A phenylalanine sits on a strand of our target, with a glutamate nearby on one side and a proline on the other, offering an aromatic ring to whatever docks there. The target is the head-to-tail stopper from Actinomycetes, and the binder is a helical miniprotein of 65 residues. All the structures and effects here come from a prediction model, and real binding may differ.

The target: MIFHDKVQIRMEVPTGEEDAHGNPIVDITEADTRAEVFPLDTANSIDQSGRVISRYRMVLRTDVDIPSDIGSALTMRWSGFSGVLLVDGTVERHMLRGRLHHYELITKAVT

The starting binder: DDDDDYDDALTLFYSMIRTYGLSNAEELLAFVDGYDRARSYVPDMSDENARRYVEMYFRMYLEDQ

Structure prediction before any mutation:
């Protein structure tokens, strides 16, 4: 079925305000969403012995609104990877019949 | 050799027709669009995952309300 994977997402979105020390104040959104996850272990990549695949193409349902400029402030967890996943590049917004239908992105490991 | 991508697309297309009972032009166009997207990522995906990706897009078009 479509979106059969469960992915936990976390976003830190600046409010535009600062605390007393000049640090940006951020809103934190944490949510479970549904996704399809596709490993990107290409023939042009040499997998190192003992390395964990962390490059995935994720297709995310729009259960949570993801700003187009979220960048590194978006992190993800998924049961197939033991760590935290970041966005490698940008979050793509995919339209169907003139409406936002899903997001797509490529992941990378934090470590 | 020549047009290997075309033959692969036809094979997947006929498999999807049998599996999902496709019969109209909108469904066929949705499949072609999904296949074109998957072709851009095939070097990065296994054959199995590329097929999953194409099938996912096809189902998205069929299930869209």
């Amino acid at each position: 079925m479509i979106f059969h994977d469960k992915v936990q997402i976390r976003m830190e979105v600046p409010t535009g305000e600062e605390d007393a020390h000049g640090n940006p104040i951020v809103d934190i959104t944490e949510a479970d969403t549904r996704a399809e996850v596709f490993p990107l272990d290409t023939a042009n990549s040499i997998d190192q012995s003992g390395r964990v695949i962390s490059r995935y193409r994720m297709v995310l349902r729009t259960d949570v609104d993801i700003p187009s400029d979220i960048g590194s402030a978006l992190t993800m967890r998924w049961s197939g990877f033991s760590g935290v996943l970041l966005v490698d590049g940008t979050v793509e917004r995919h339209m169907l019949r003139g409406r936002l239908h899903h997001y797509e992105l490529i992941t990378k490991a934090v470590t | 050799d020549d047009d290997d991508d075309y033959d692969d697309a036809l094979t997947l297309f006929y498999s999807m027709i049998r599996t999902y009972g496709l019969s109209n032009a909108e469904e066929l166009l949705a499949f072609v669009d999904g296949y074109d997207r998957a072709r851009s990522y095939v070097p990065d995906m296994s054959d199995e995952n590329a097929r999953r990706y194409v099938e996912m897009y096809f189902r998205m078009y069929l299930e869209d309300q």

That phenylalanine is target F38. At the outset, binder M45, from a loop, and R52, Y53 and M56, from helix 4, gather around it. The rest of that helix continues past target I2, F3 and H102 toward L96. We compare each mutant with the current lead, beginning with this design.

## Position 44

The D to E change at position 44 is predicted to be neutral for binding. In this binder loop, either acid rests against target L40 and forms a salt bridge with target R55. Glutamate adds a backbone hydrogen bond to target D41, with no evident benefit, so we keep aspartate.

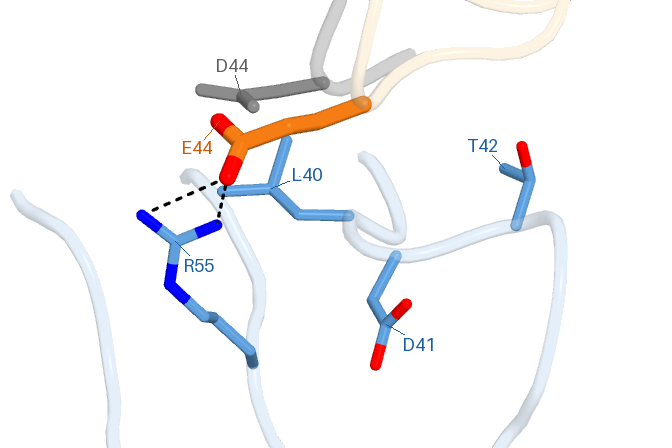
D to E at position 44 near target L40, D41 and R55, with the old side chain gray, the new one orange and the target's residues blue. In every panel, a dashed line is a polar contact in that particular model; the discussion ignores those that don't recur across predictions.

## Position 49

Next comes N to L at position 49, and predicted affinity worsens. The asparagine, on helix 4, only grazes target F38 and P39. Leucine might seem a natural partner for those nonpolar rings, yet the model can no longer place the binder reliably. So light a contact hardly explains the loss, and we drop the mutation.

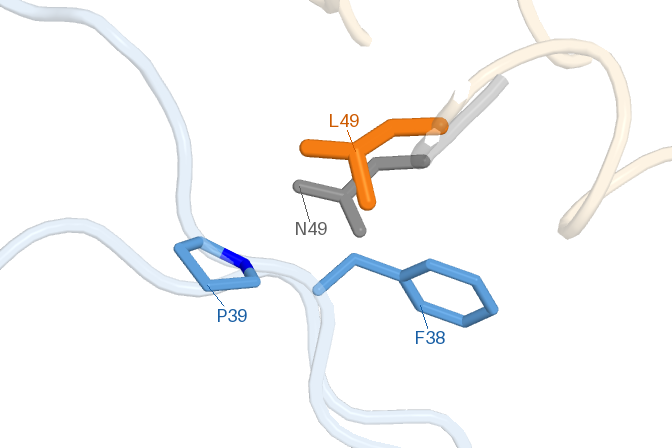
N to L at position 49, beside target F38 and P39.

## Position 63

Basically, E to A at position 63 leaves predicted binding where it is. The glutamate, late in helix 4, just brushes target I2, and alanine makes no lasting contact. There seems little to lose here, and the current lead stands.

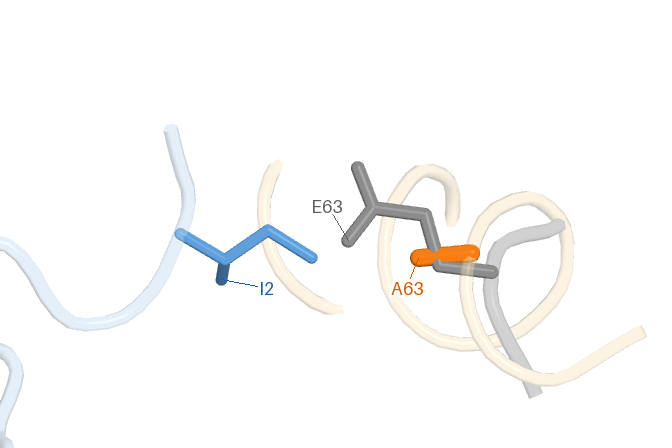
E to A at position 63, near target I2.

## Position 43

Per the model, P to E at position 43 probably impairs recognition of the target. The proline has no persistent target contact, yet with glutamate the docking becomes uncertain. Proline restricts the backbone, so it may shape the loop that presents binder M45. It stays.

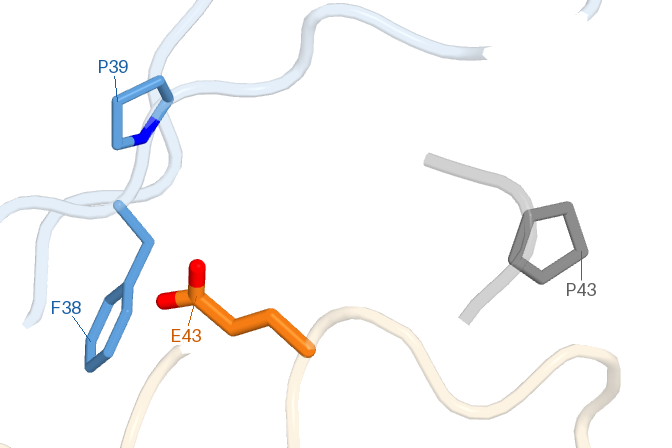
P to E at position 43, overlaid on the earlier pose near target F38 and P39.

## Positions 45 and 64

With M to Q at position 45 and D to E at position 64, predicted binding seems weaker than for the current lead. The methionine lies against target F38, L40 and R57, while the aspartate touches target L96 and pairs with R97 and R99. The mutant has no dependable docking. A polar amide may suit the greasy patch poorly, but either mutation could be responsible, and we keep neither.

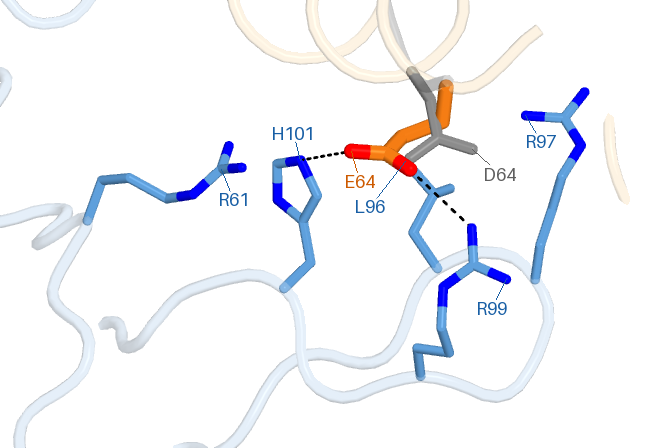
D to E at position 64, among target L96, R97 and R99.

## Back to position 44

Predicted affinity following D to N at position 44 turns out essentially unchanged. Asparagine gives up the salt bridge to target R55 and the contact with L40, making a backbone hydrogen bond to D41 instead. Apparently that charge pair is dispensable. The current lead remains.

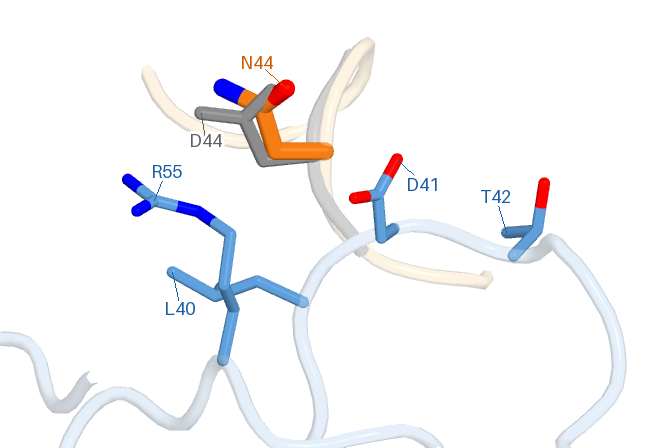
D to N at position 44, near target L40, D41 and R55.

## Positions 49 and 56

Changing N to D at position 49 and M to F at position 56 is predicted to help binding. The aspartate settles against target P39. The phenylalanine keeps methionine's contacts with target E36, F38 and V59, and also reaches I2 and F3. Elsewhere, binder D64 trades target R97 for R61 and H101, and binder Y57 loses its hydrogen bond to target H94.

A broad ring plausibly fills this largely hydrophobic patch better, although we cannot separate the two mutations. Both enter the current lead.

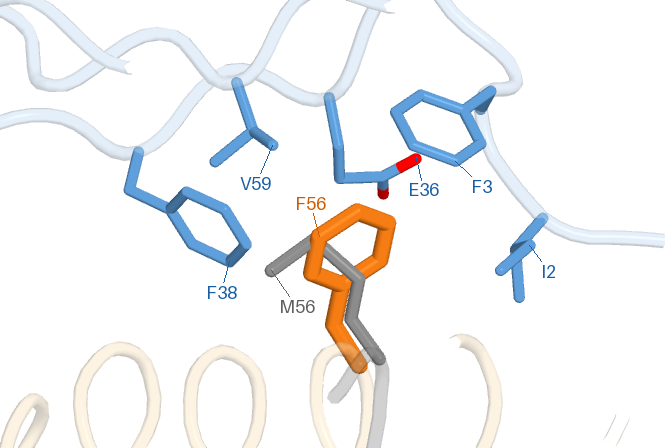
M to F at position 56, among target I2, F3, E36, F38 and V59.

## Position 45

Now we have M to Y at position 45, and predicted affinity drops. Methionine nestles against target F38 and L40, whereas tyrosine finds no stable contact and the binder docks differently. Perhaps this spot needs a side chain that is both nonpolar and flexible. We retain methionine.

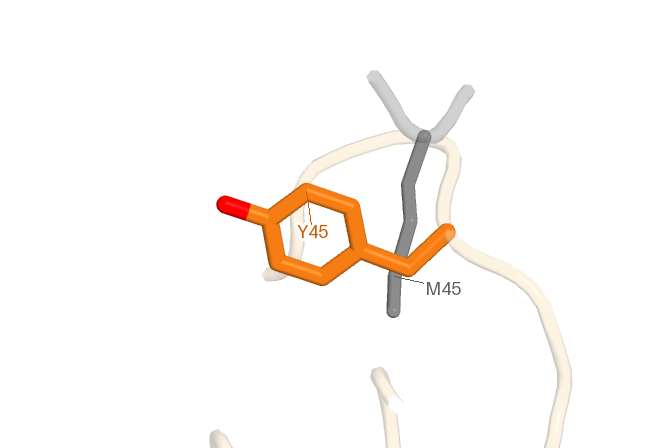
M to Y at position 45, with the old binder overlaid on the new pose and no target residue close enough to draw.

## Positions 52 and 61

Together, R to W at position 52 and Y to R at position 61 push predicted binding sharply downward. Binder R52 forms a salt bridge with target E36, hydrogen bonds to the V37 backbone and leans on F38. Binder Y61 covers target L96. The mutant cannot be placed with confidence. Tryptophan cannot supply the charge pair, and arginine puts a charge beside a leucine, so either may hurt. Both are discarded.

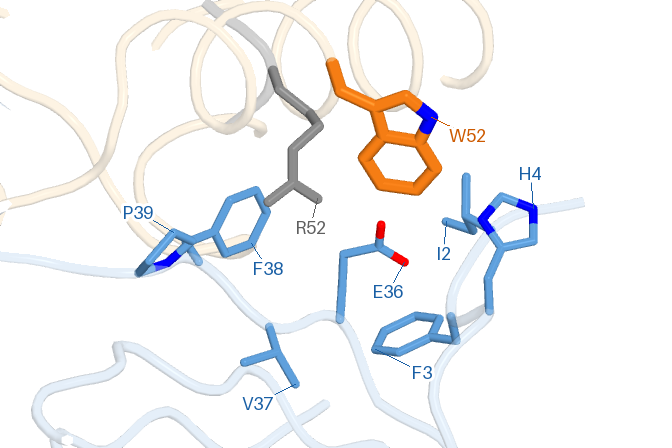
R to W at position 52, overlaid on the earlier pose near target E36, V37 and F38.

## Positions 56 and 61

According to the model, F to V at position 56 with Y to L at position 61 probably weakens recognition. Leucine still meets target L96, but valine touches only E36 and F38, losing I2, F3 and V59. Binder Y53 and M60 now contact target V59, while binder Y57 loses its hydrogen bonds to target H102 and E104. This fits a need for bulk at position 56, though leucine may share the blame. We keep both aromatics.

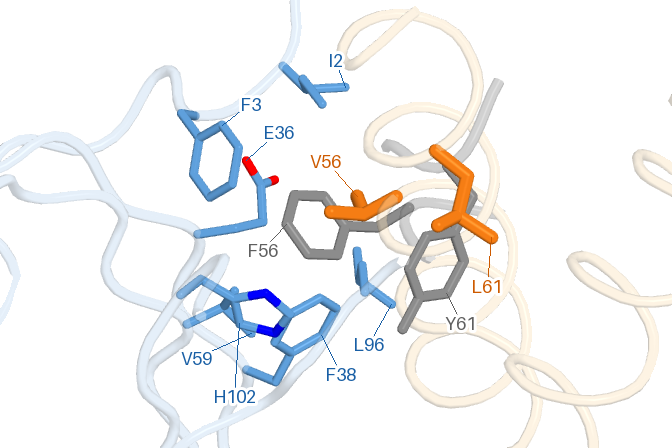
F to V at position 56 and Y to L at position 61, with target I2, F3, F38, V59 and L96.

## Positions 60 and 65

For the mutant with M to V at position 60 and Q to E at position 65, computed binding strength seems lower than for the current lead. The methionine spans target I2, F3, H101 and H102, and the terminal glutamine hydrogen bonds to target R97. After the mutations, no convincing arrangement emerges. Valine is shorter and less comfortable in a helix, which may matter, but its effect is not isolated. Neither goes forward.

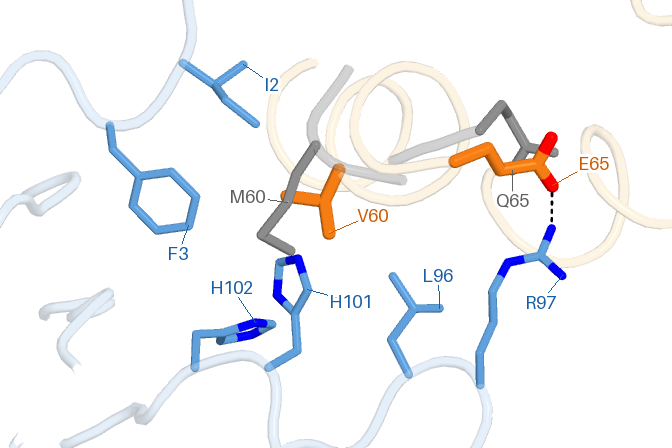
M to V at position 60 and Q to E at position 65, near target I2, F3, R97, H101 and H102.

## Position 59

After R to K at position 59, expected affinity comes out about the same. Both side chains are long and positive, and both lie along target I2 from helix 4. We stay with arginine.

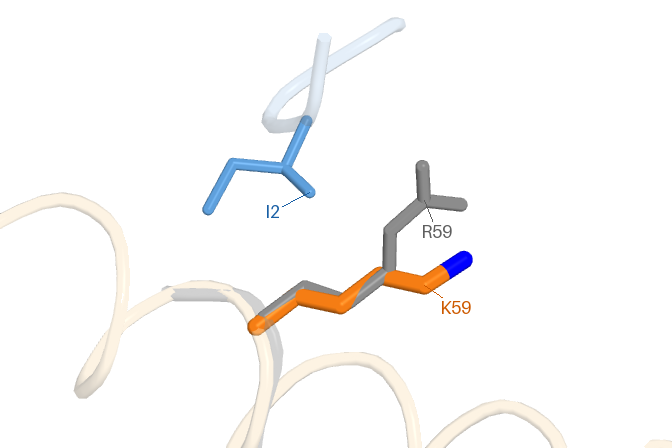
R to K at position 59, beside target I2.

## Back to position 45

The M to R change at position 45 is predicted to hurt binding badly. Methionine's contacts with target F38 and L40 give way to an unresolved docking. Arginine would bring a charge onto a nonpolar patch flanked by target R55 and R57, so flexibility alone is apparently not enough. Methionine stays.

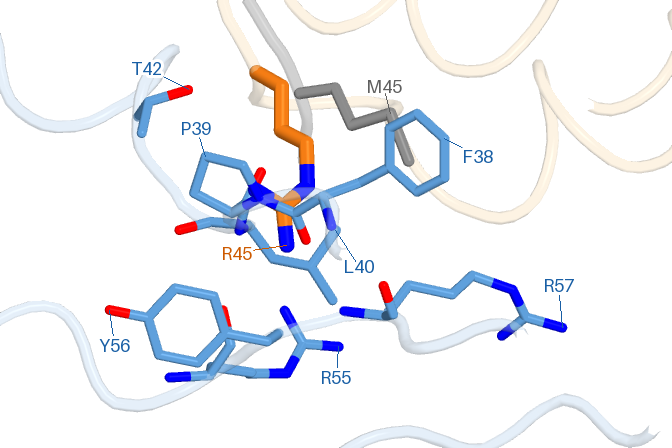
M to R at position 45, overlaid on the earlier pose near target F38, L40, R55 and R57.

## Positions 53 and 56

We turn to Y to E at position 53 with F to R at position 56, and predicted affinity falls steeply. The tyrosine contacts target F38 and R57 and hydrogen bonds to E104, while the phenylalanine covers the neighboring hydrophobic patch. With both replaced, the model finds no trustworthy fit. Burying charges is probably costly, and glutamate may also repel target E104. The current lead is unchanged.

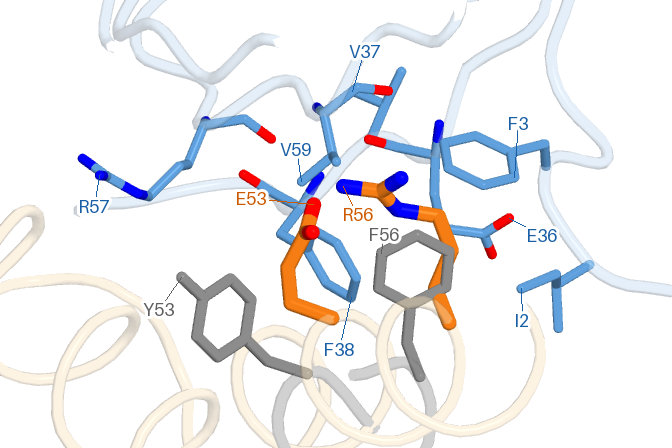
Y to E at position 53 and F to R at position 56, overlaid on the earlier pose near target F3, F38, R57 and V59.

## Position 22

Simply put, L to V at position 22 moves predicted binding upward. Neither residue in this binder loop holds a contact with the target. Elsewhere, binder D8 now meets target H94, and binder L10 meets H94 and L96. Binder D44 escapes the like charge of target D41, while binder D64 loses its salt bridge to target R61. The effect looks indirect, perhaps a shift in how the helices sit. Valine joins the current lead.

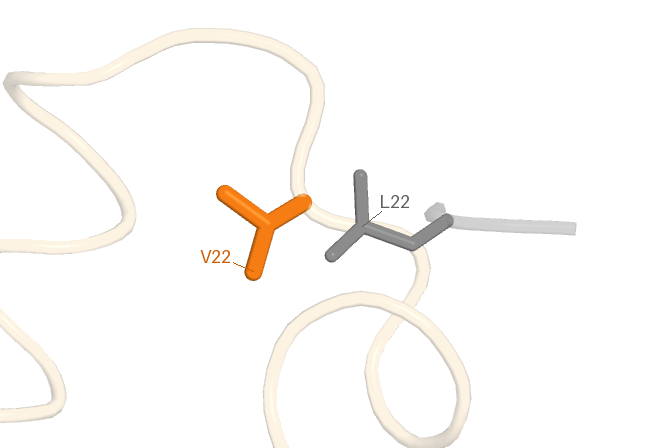
L to V at position 22, with the old binder overlaid on the new pose and no target residue close enough to draw.

## Back to position 59

Per the model, R to E at position 59 probably enhances recognition. Glutamate lies against target I2, just as arginine does. Binder P43 takes up a contact with target R57 as binder Y53 loses one, and binder Y57 gives up some contact with target H94 and E104. Since lysine makes no difference, the charge reversal may be what matters, but the contacts do not show why. We keep glutamate.

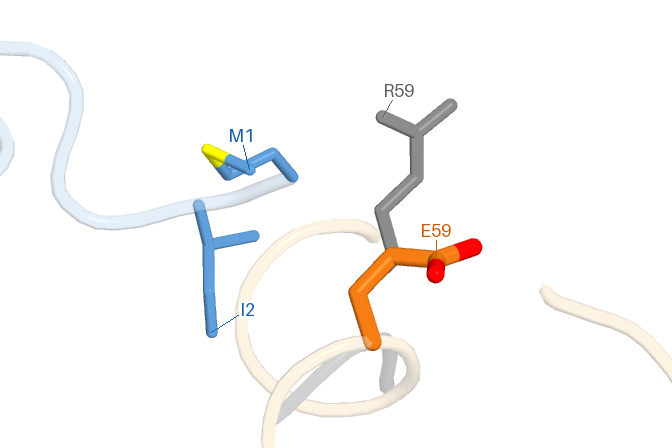
R to E at position 59, beside target M1 and I2.

## What this target wants

The best design carries L to V at position 22, N to D at 49, M to F at 56 and R to E at 59. It is predicted to bind far better than the starting design, with a confidently modelled interface.

Its sequence: DDDDDYDDALTLFYSMIRTYGVSNAEELLAFVDGYDRARSYVPDMSDEDARRYVEFYFEMYLEDQ

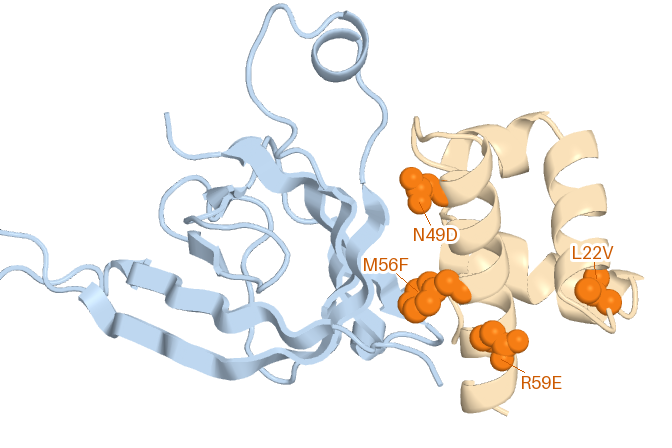
The whole final complex, with the target pale blue, the binder pale orange and the side chains that differ from the start as orange spheres.

The predictions favor a hydrophobic center covering target I2, F3, F38, L40 and V59. On the binder, that means a flexible methionine at 45, a large aromatic at 56 and a long nonpolar side chain at 60. Around it, binder R52 pairs with target E36, and binder Y53 and Y57 combine ring contacts with hydrogen bonds to target E104 and, for Y57, H102. The evidence for 52, 53, 56 and 60 comes from paired mutations, and Y57 is untested.

At the margins, the model favors proline at 43, valine at 22 and glutamate at 59, with helix 1 reaching target H94 and L96. It accepts aspartate at 49 alongside the aromatic at 56, and tolerates the substitutions tried at 44 and 63. It disfavors leucine at 49, tyrosine at 45, smaller side chains in the center and, above all, new charges on the hydrophobic patch around target F38.